The target is the protease inhibitor Inh from Sulfitobacter litoralis, and the binder is a helical miniprotein of 66 residues. Every structure and binding effect here is computed, and none has been measured.

Target sequence: MKARVLKISLALALFAPVAAAAQSTTTTGDLSGTYHSVGMSCLKEKAGEAGGPVLIEPAGLKLAGLDCKFGGISSLARMSAVLIDASCMISGVPRTTRLFINQSPEGVTIVSRELGTFVLEKCG

Starting design: MSEEEKIARLIFEFIQMGLSAEEIIEVLKALGFSEEDLKEYLKEEYGVTDEEFEKLIKAVREANEN

Predicted complex (target, then binder):
């Protein structure tokens, strides 16, 4: 009279593989390198100066007169990108900002609401 | 530059980067733009209805909590 199936089979197939739960793991280490705006210098000794390259390191970056240290870092799901809480020094003046850094085959794009957008190519 | 102009330029750039509508909203919110400004801009410039925006923002909120 009772036709209920009370138990799900314990076969391995019942617990679907969780491989689809993999998230983007882009890190600031993956972004590390020297980048420049088109037509600008790639000389590393000029990093952080106006007209010089942008230097990204695992714990910070140097960009157009800014020297930034990274605080909180979040990888964005489904993107080769990170969101970073950064503390930047501009000629000794502190500024906090949040950075979106997106990686592309050609370089990176850095976006800040306060500082603007920097579309950069990898020096090489 | 006004907030609307900033939003417009960023949306254009994010589209060029290949971001989806949900990803664009997620990043703009993370950068500190208000949901209300985003809704108003998307409605005026792209014809996104209030219902469509609420679906997008709900999806973004759920993704951020998981």
């Amino acid at each position: 009279m009772k036709a209920r199936v009370l138990k799900i089979s314990l076969a391995l197939a019942l617990f679907a593989p969780v491989a689809a739960a993999a998230q983007s793991t882009t890190t600031t280490g993956d972004l590390s390198g020297t980048y420049h705006s088109v037509g600008m210098s790639c000389l590393k000794e000029k990093a952080g100066e106006a007209g010089g390259p942008v230097l990204i390191e695992p714990a910070g970056l140097k960009l157009a007169g800014l020297d930034c240290k990274f605080g909180g870092i979040s990888s964005l799901a489904r993107m080769s990108a990170v969101l970073i809480d950064a503390s930047c020094m501009i000629s000794g003046v502190p500024r906090t900002t949040r950075l979106f850094i997106n990686q592309s085959p050609e370089g990176v794009t850095i976006v800040s609401r306060e500082l603007g957008t920097f579309v950069l190519e990898k020096c090489g | 530059m006004s907030e609307e102009e900033k939003i417009a330029r960023l949306i254009f750039e994010f589209i060029q980067m290949g971001l989806s509508a949900e990803e664009i909203i997620e990043v703009l919110k993370a950068l500190g733009f208000s949901e209300e400004d985003l809704k108003e801009y998307l409605k005026e410039e792209y014809g996104v209805t209030d219902e469509e925006f609420e679906k997008l923002i709900k999806a973004v909120r759920e993704a951020n909590e998981n």

The binder lays its first two helices across the target's strands. Binder F14, V27 and A30 cover a hydrophobic patch of target F100, V111 and L83, while binder L19 and E23 lean on M79 in a target loop. In another loop, target R113 forms a salt bridge with binder E3, hydrogen-bonds to the backbone of G32 and rests against F33. Mutations are always in the binder, and each design is compared with the template, the best design so far.

What happens with E to D at position 3 and G to Y at position 32? Predicted affinity is lower. Both original residues engage target R113, and the new design cannot be placed reliably. Glycine allows loop shapes that tyrosine resists, which may matter, but the mutations are not separated.

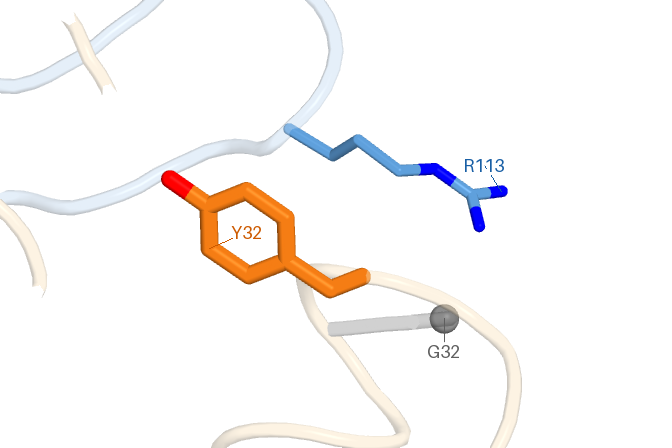
G to Y at position 32 near target R113, with the old side chain gray, the new one orange and the target blue. These views use one predicted model apiece and draw its polar contacts as dashes; some don't hold up in repeat predictions, and the text doesn't count them.

What about E to Q at position 23, in helix 2? This is expected to enhance affinity, and it becomes the template. The glutamate lay against target M79, whereas the glutamine hydrogen-bonds to the backbone of target A77. The pose shifts, bringing binder M17 onto target F100 and V27 onto target L76. A neutral amide probably suits this loop better than a charge.

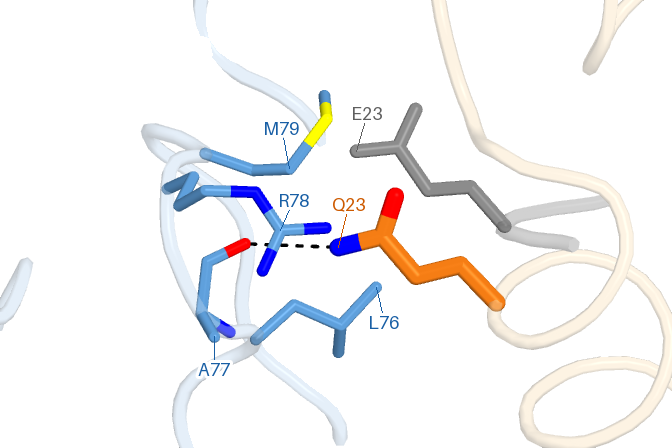
E to Q at position 23, with target L76, A77, R78 and M79.

Suppose we make E to L at position 13 and L to F at position 19? The design outperforms in silico, and both mutations stay. L13 gives up a hydrogen bond to target T117 and only grazes the surface. F19 covers target M79 and F100 as leucine did, perhaps more fully. The binder resettles, losing the contacts just gained, while its K6 finds the backbone of target R113, V27 meets target M79 and A21 meets target L14. Neither mutation can take sole credit.

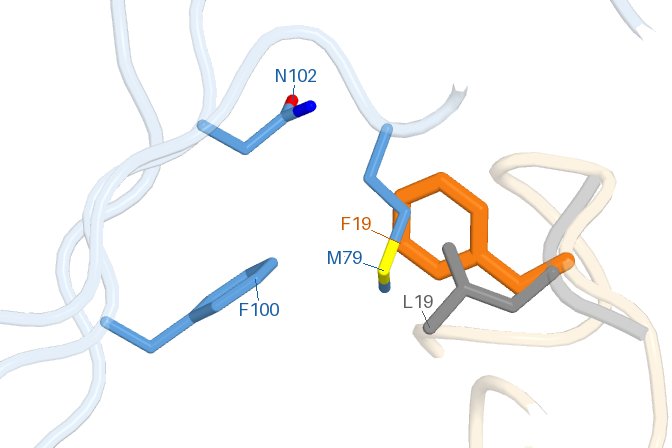
L to F at position 19, with target M79, F100 and N102 and the old binder laid onto the new pose.

How does E to D at position 3 fare alongside E to K at position 26? Predicted affinity rises, giving a new template. The shorter acid keeps the salt bridge to target R113, and position 26 still just brushes target L76. A shift in pose takes binder A21 off target L14 and Y46 off target L10. These contacts do not explain the gain, but D3 is evidently tolerated, casting suspicion on the earlier Y32.

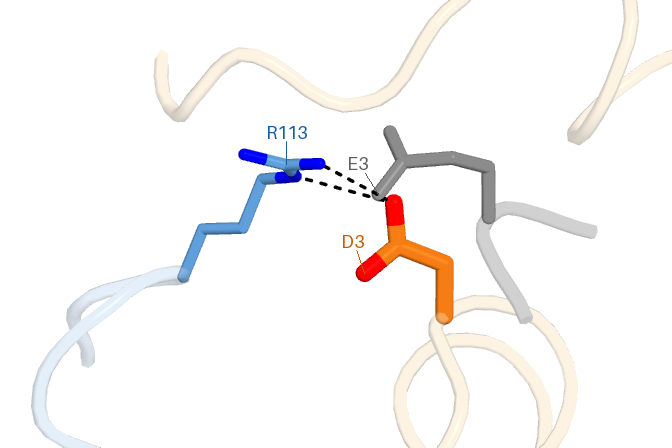
E to D at position 3, with target R113.

And E to K at position 40 with Y to I at position 41? The pair is expected to enhance affinity and is carried forward. Both sit in helix 3, without lasting target contact before or after, so the interface offers no explanation.

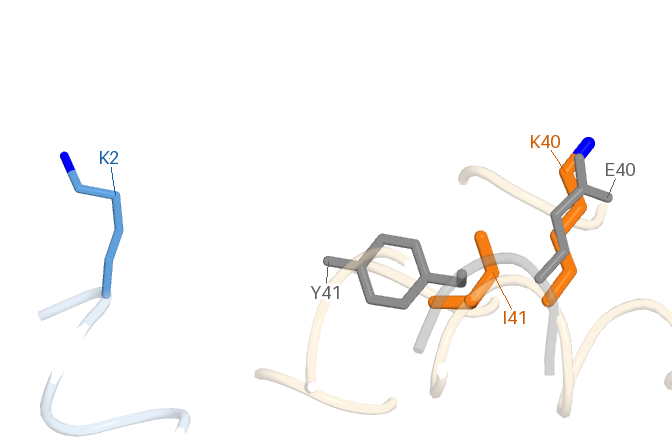
Y to I at position 41 and E to K at position 40, with target K2.

What follows from Q to E at position 23, A to G at position 30 and F to S at position 33? Predicted affinity falls sharply, and no reliable pose emerges. The original residues touched target M79, L83 and R113, respectively. Restoring a charge, loosening a helix with glycine and removing an aromatic ring could each contribute.

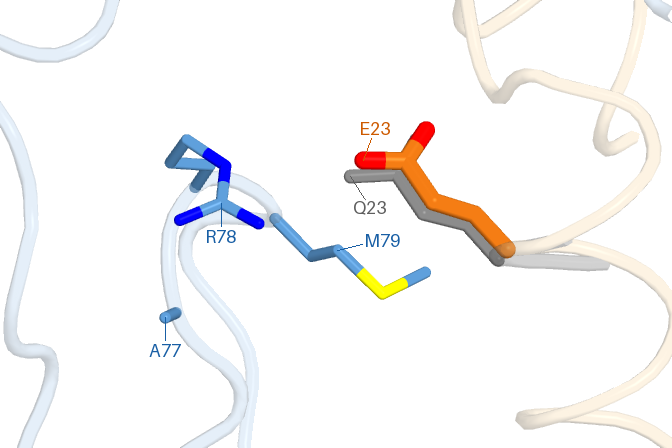
Q to E at position 23, with target A77, R78 and M79 and the variant laid onto the template's pose.

Now, F to G at position 19 with A to V at position 30? This design underperforms badly in silico. V30 keeps alanine's contact with target L83 and its backbone hydrogen bond to target R98. G19, however, leaves target M79 and F100, and although binder F14 moves onto M79, the missing ring is the likelier cause.

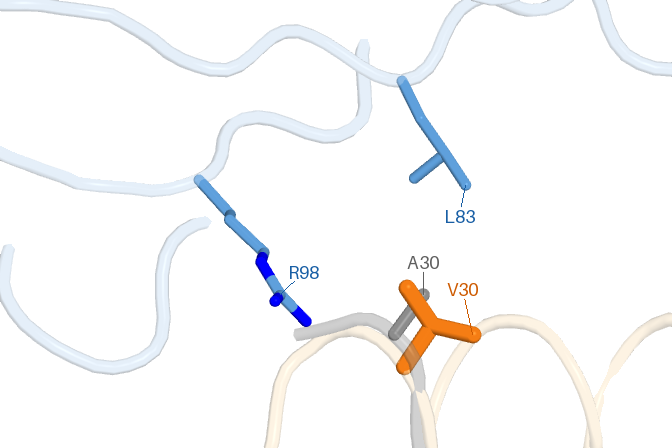
A to V at position 30, with target L83 and R98.

What does A to L at position 30 do alone? Predicted affinity is about the same, so the template stays. Leucine keeps the contacts with target L83 and R98, while the pose shifts and binder L31 loses target L99. There seems to be room here for a larger hydrophobic side chain.

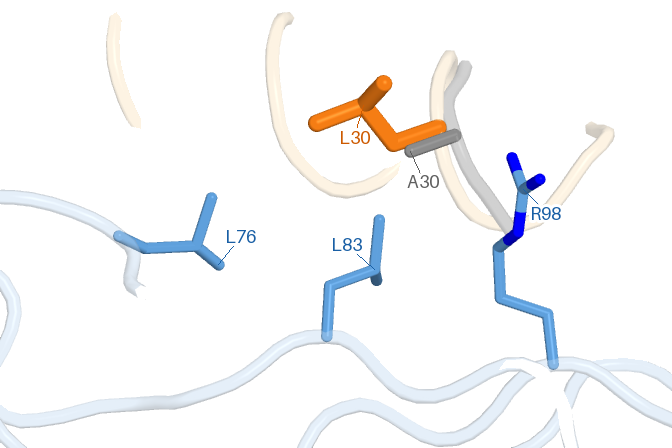
A to L at position 30, with target L76, L83 and R98.

What if I to R at position 15 accompanies A to L at position 30? Again the design roughly matches the template in silico and is not kept. L30 behaves as before. I15 only skimmed target I8 and the arginine finds no stable partner, suggesting that position 15 contributes little.

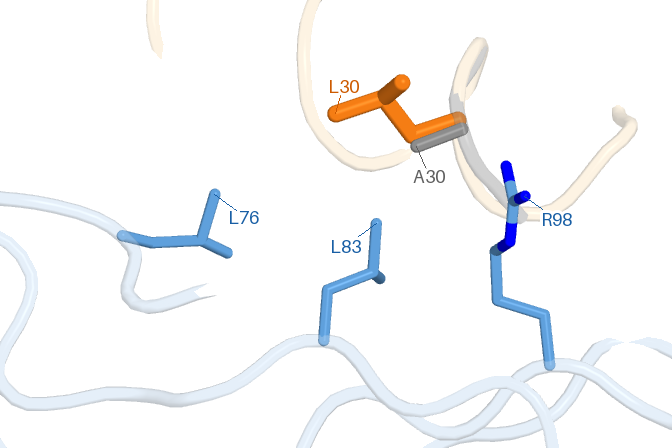
A to L at position 30, with target L76, L83 and R98.

Where do D to E at position 3, Q to E at position 23 and I to Y at position 41 lead? These reversions are expected to reduce affinity greatly. The pose moves, yet E3 still pairs with target R113, E23 still touches target M79 and Y41 makes no lasting contact. The contacts reveal little, though the charge at 23 is a suspect given its earlier test alone.

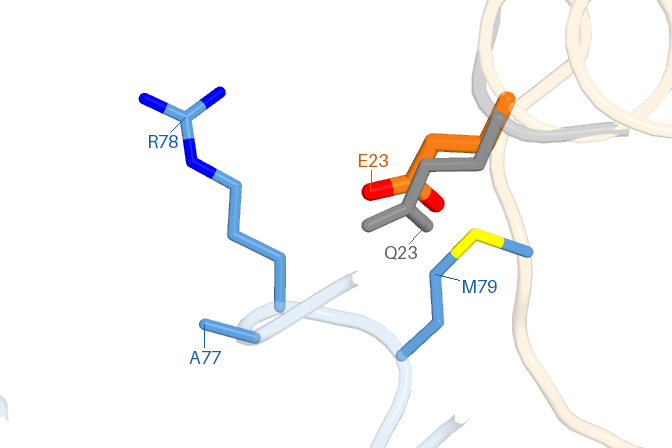
Q to E at position 23, with target A77, R78 and M79.

How about F to S at position 19 and K to I at position 26? Predicted affinity is much lower. Serine loses target F100 and scarcely reaches M79, while I26 loses a faint contact with target L76. Binder F14 and M17 shift onto M79 and F100, apparently without compensating. As with glycine, a small residue at 19 probably leaves too much hydrophobic surface uncovered.

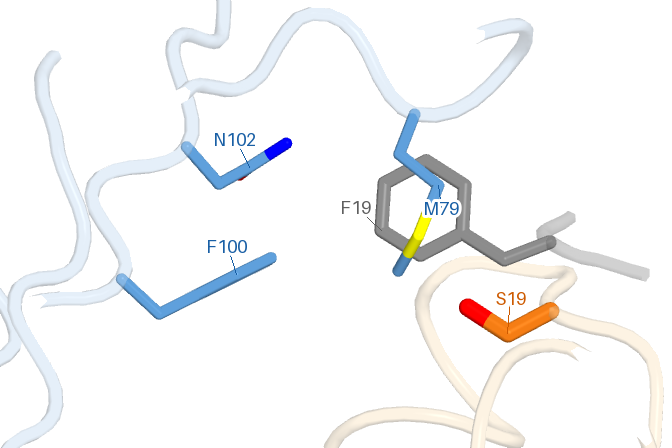
F to S at position 19, with target M79, F100 and N102.

What comes of A to L at position 30, E to D at position 45 and N to I at position 64? Together they outperform the template in silico and replace it. L30 holds target L83 and R98, and binder L31 again leaves target L99. Positions 45 and 64, in helices 3 and 4, have no lasting target contact either way. Since L30 alone was neutral, the distant mutations or the combination may be responsible, by a route the contacts do not show.

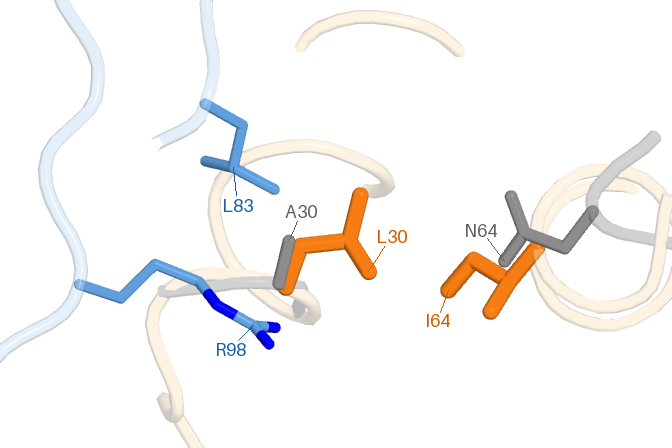
A to L at position 30 and N to I at position 64, with target L83 and R98.

What about L to D at position 30? This is expected to reduce affinity, although the contact with target L83 and the backbone bond to target R98 persist. A carboxylate beside a leucine probably pays for shedding water, and aspartate is also a poor helix former.

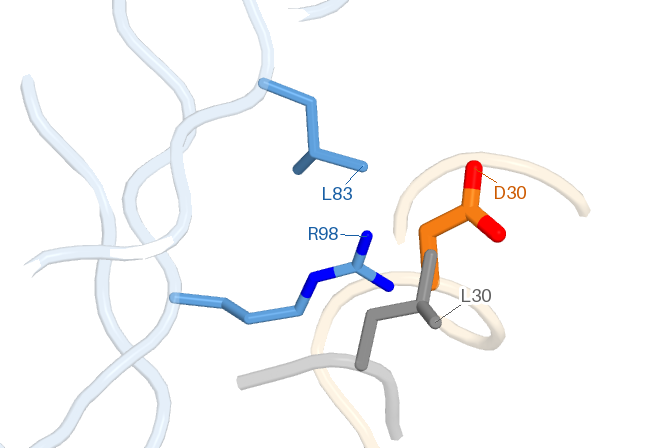
L to D at position 30, with target L83 and R98.

Suppose we combine D to E at position 3, L to I at position 10 and L to Y at position 31? Predicted affinity drops steeply, and the binder's placement becomes uncertain. In the template, D3 pairs with target R113, L10 rests on target V111, and L31 nestles among target R98, F100 and V111. Tyrosine may be too bulky there, though the other mutations could share the blame.

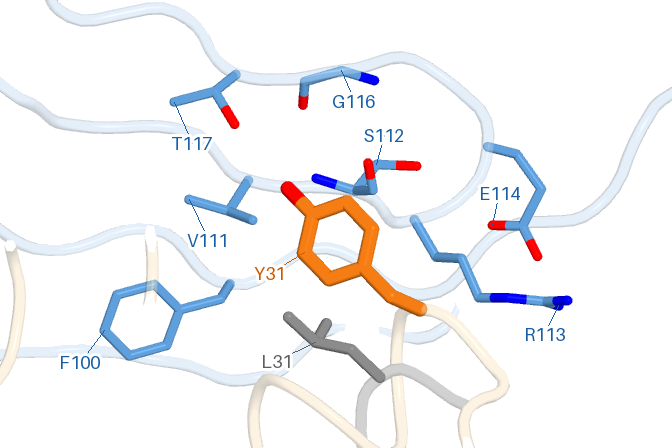
L to Y at position 31, with target F100, V111 and R113 and the variant laid onto the template's pose.

And D to M at position 3, F to I at position 14 and L to Y at position 31? This design also underperforms heavily in silico, with no dependable pose. Methionine cannot form the salt bridge to target R113, and isoleucine removes the ring that covered target F100 and V111. Y31 recurs, but is still not isolated.

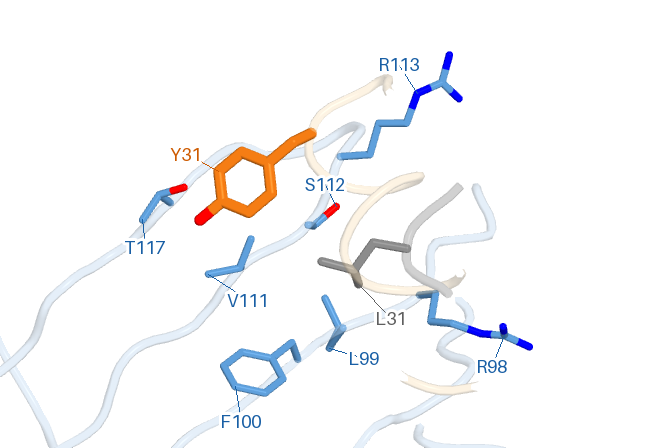
L to Y at position 31, with target R98, F100 and V111 and the variant laid onto the template's pose.

What of L to Y at position 10, V to M at position 27 and L to K at position 31? Predicted affinity is far lower, and the pose is again unresolved. The original residues together cover target M79, F100 and V111. Larger side chains may crowd this patch, and lysine would bring a positive charge near target R98.

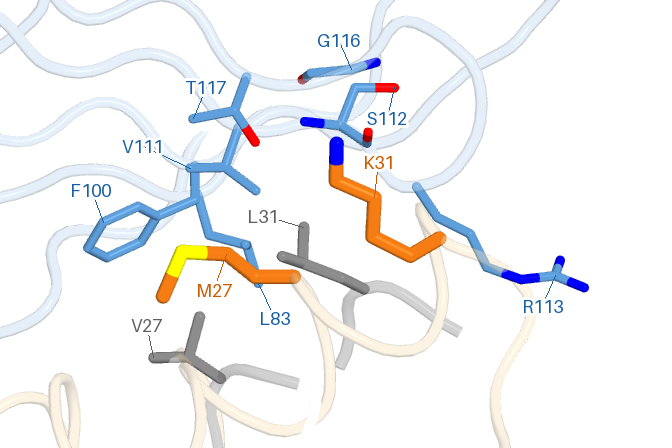
L to K at position 31 and V to M at position 27, with target L83, F100 and V111 and the variant laid onto the template's pose.

How do K to M at position 6, L to M at position 10 and L to D at position 30 fare? They are expected to reduce affinity substantially. In a shifted pose, M10 still touches target V111 and D30 keeps target L83 and R98. M6 lies against target R113 but cannot make lysine's hydrogen bond to its backbone, which may deepen the loss seen with D30 alone.

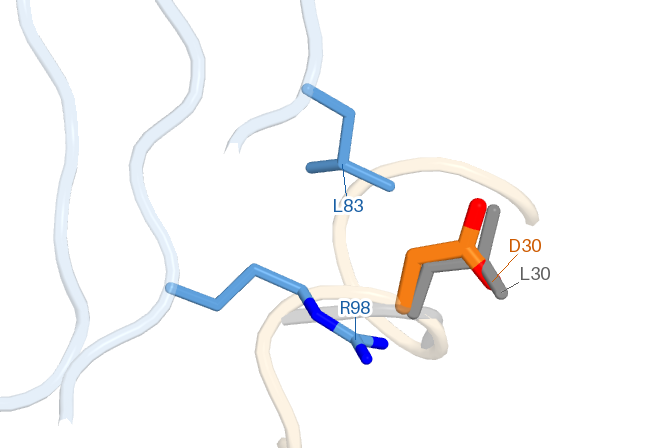
L to D at position 30, with target L83 and R98 and the old binder laid onto the new pose.

What happens with Q to E at position 23 and L to A at position 30? Predicted affinity is much lower. Both positions keep their partners, and binder L31 regains target L99 as the pose moves. Alanine and leucine were about equivalent on an earlier template, so the charge beside target M79 is the likelier cause.

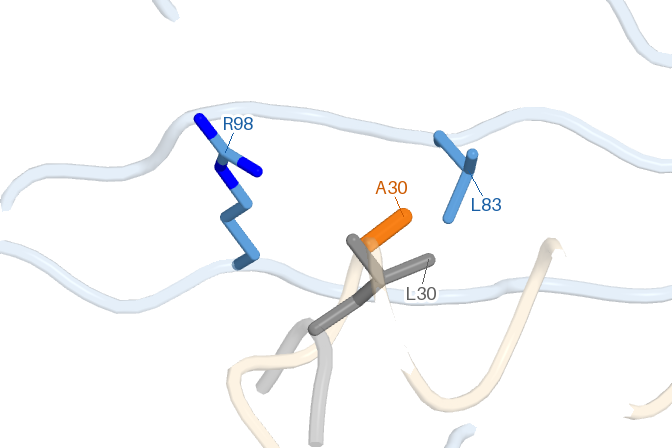
L to A at position 30, with target L83 and R98.

And K to D at position 6, in helix 1? The design underperforms by a wide margin in silico. Lysine hydrogen-bonds to the backbone of target R113, while aspartate makes no stable contact. It is probably too short, and it cannot donate a hydrogen bond to a backbone carbonyl.

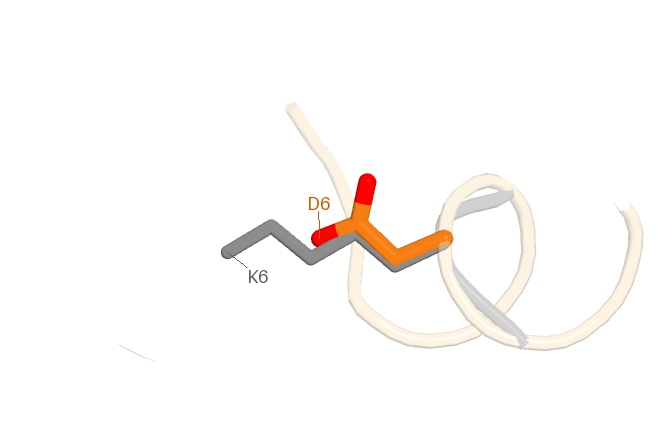
K to D at position 6, with the old binder laid onto the new pose and no target residue close enough to draw.

The best design overall is the template that gained L30, D45 and I64, and it also carries D3, L13, F19, Q23, K26, K40 and I41. Its predicted affinity is far higher than the starting design's, and its interface is modelled with confidence.

Final design: MSDEEKIARLIFLFIQMGFSAEQIIKVLKLLGFSEEDLKKILKEDYGVTDEEFEKLIKAVREAIEN

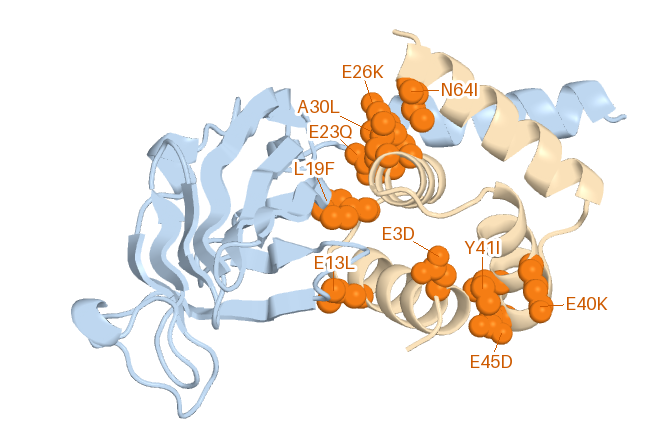
The whole final complex, with the target pale blue, the binder pale orange and side chains that differ from the start as orange spheres.

So what does this target want? The predictions favor a hydrophobic face of binder L10, F14, V27 and L31 over target F100, V111 and M79, with a large hydrophobic residue such as phenylalanine at 19 and M17 alongside on target N102. Around target R113, they favor an acid at 3, lysine at 6 to reach the backbone, and F33 against the arginine. Position 23 does better with neutral glutamine, and position 30 with alanine or leucine against target L83, its backbone bonded to target R98.

The predictions most clearly argue against acids at 6, 23 and 30. They also discourage small residues at 19, tyrosine or lysine at 31 and tyrosine at 32, although those appear only alongside other mutations.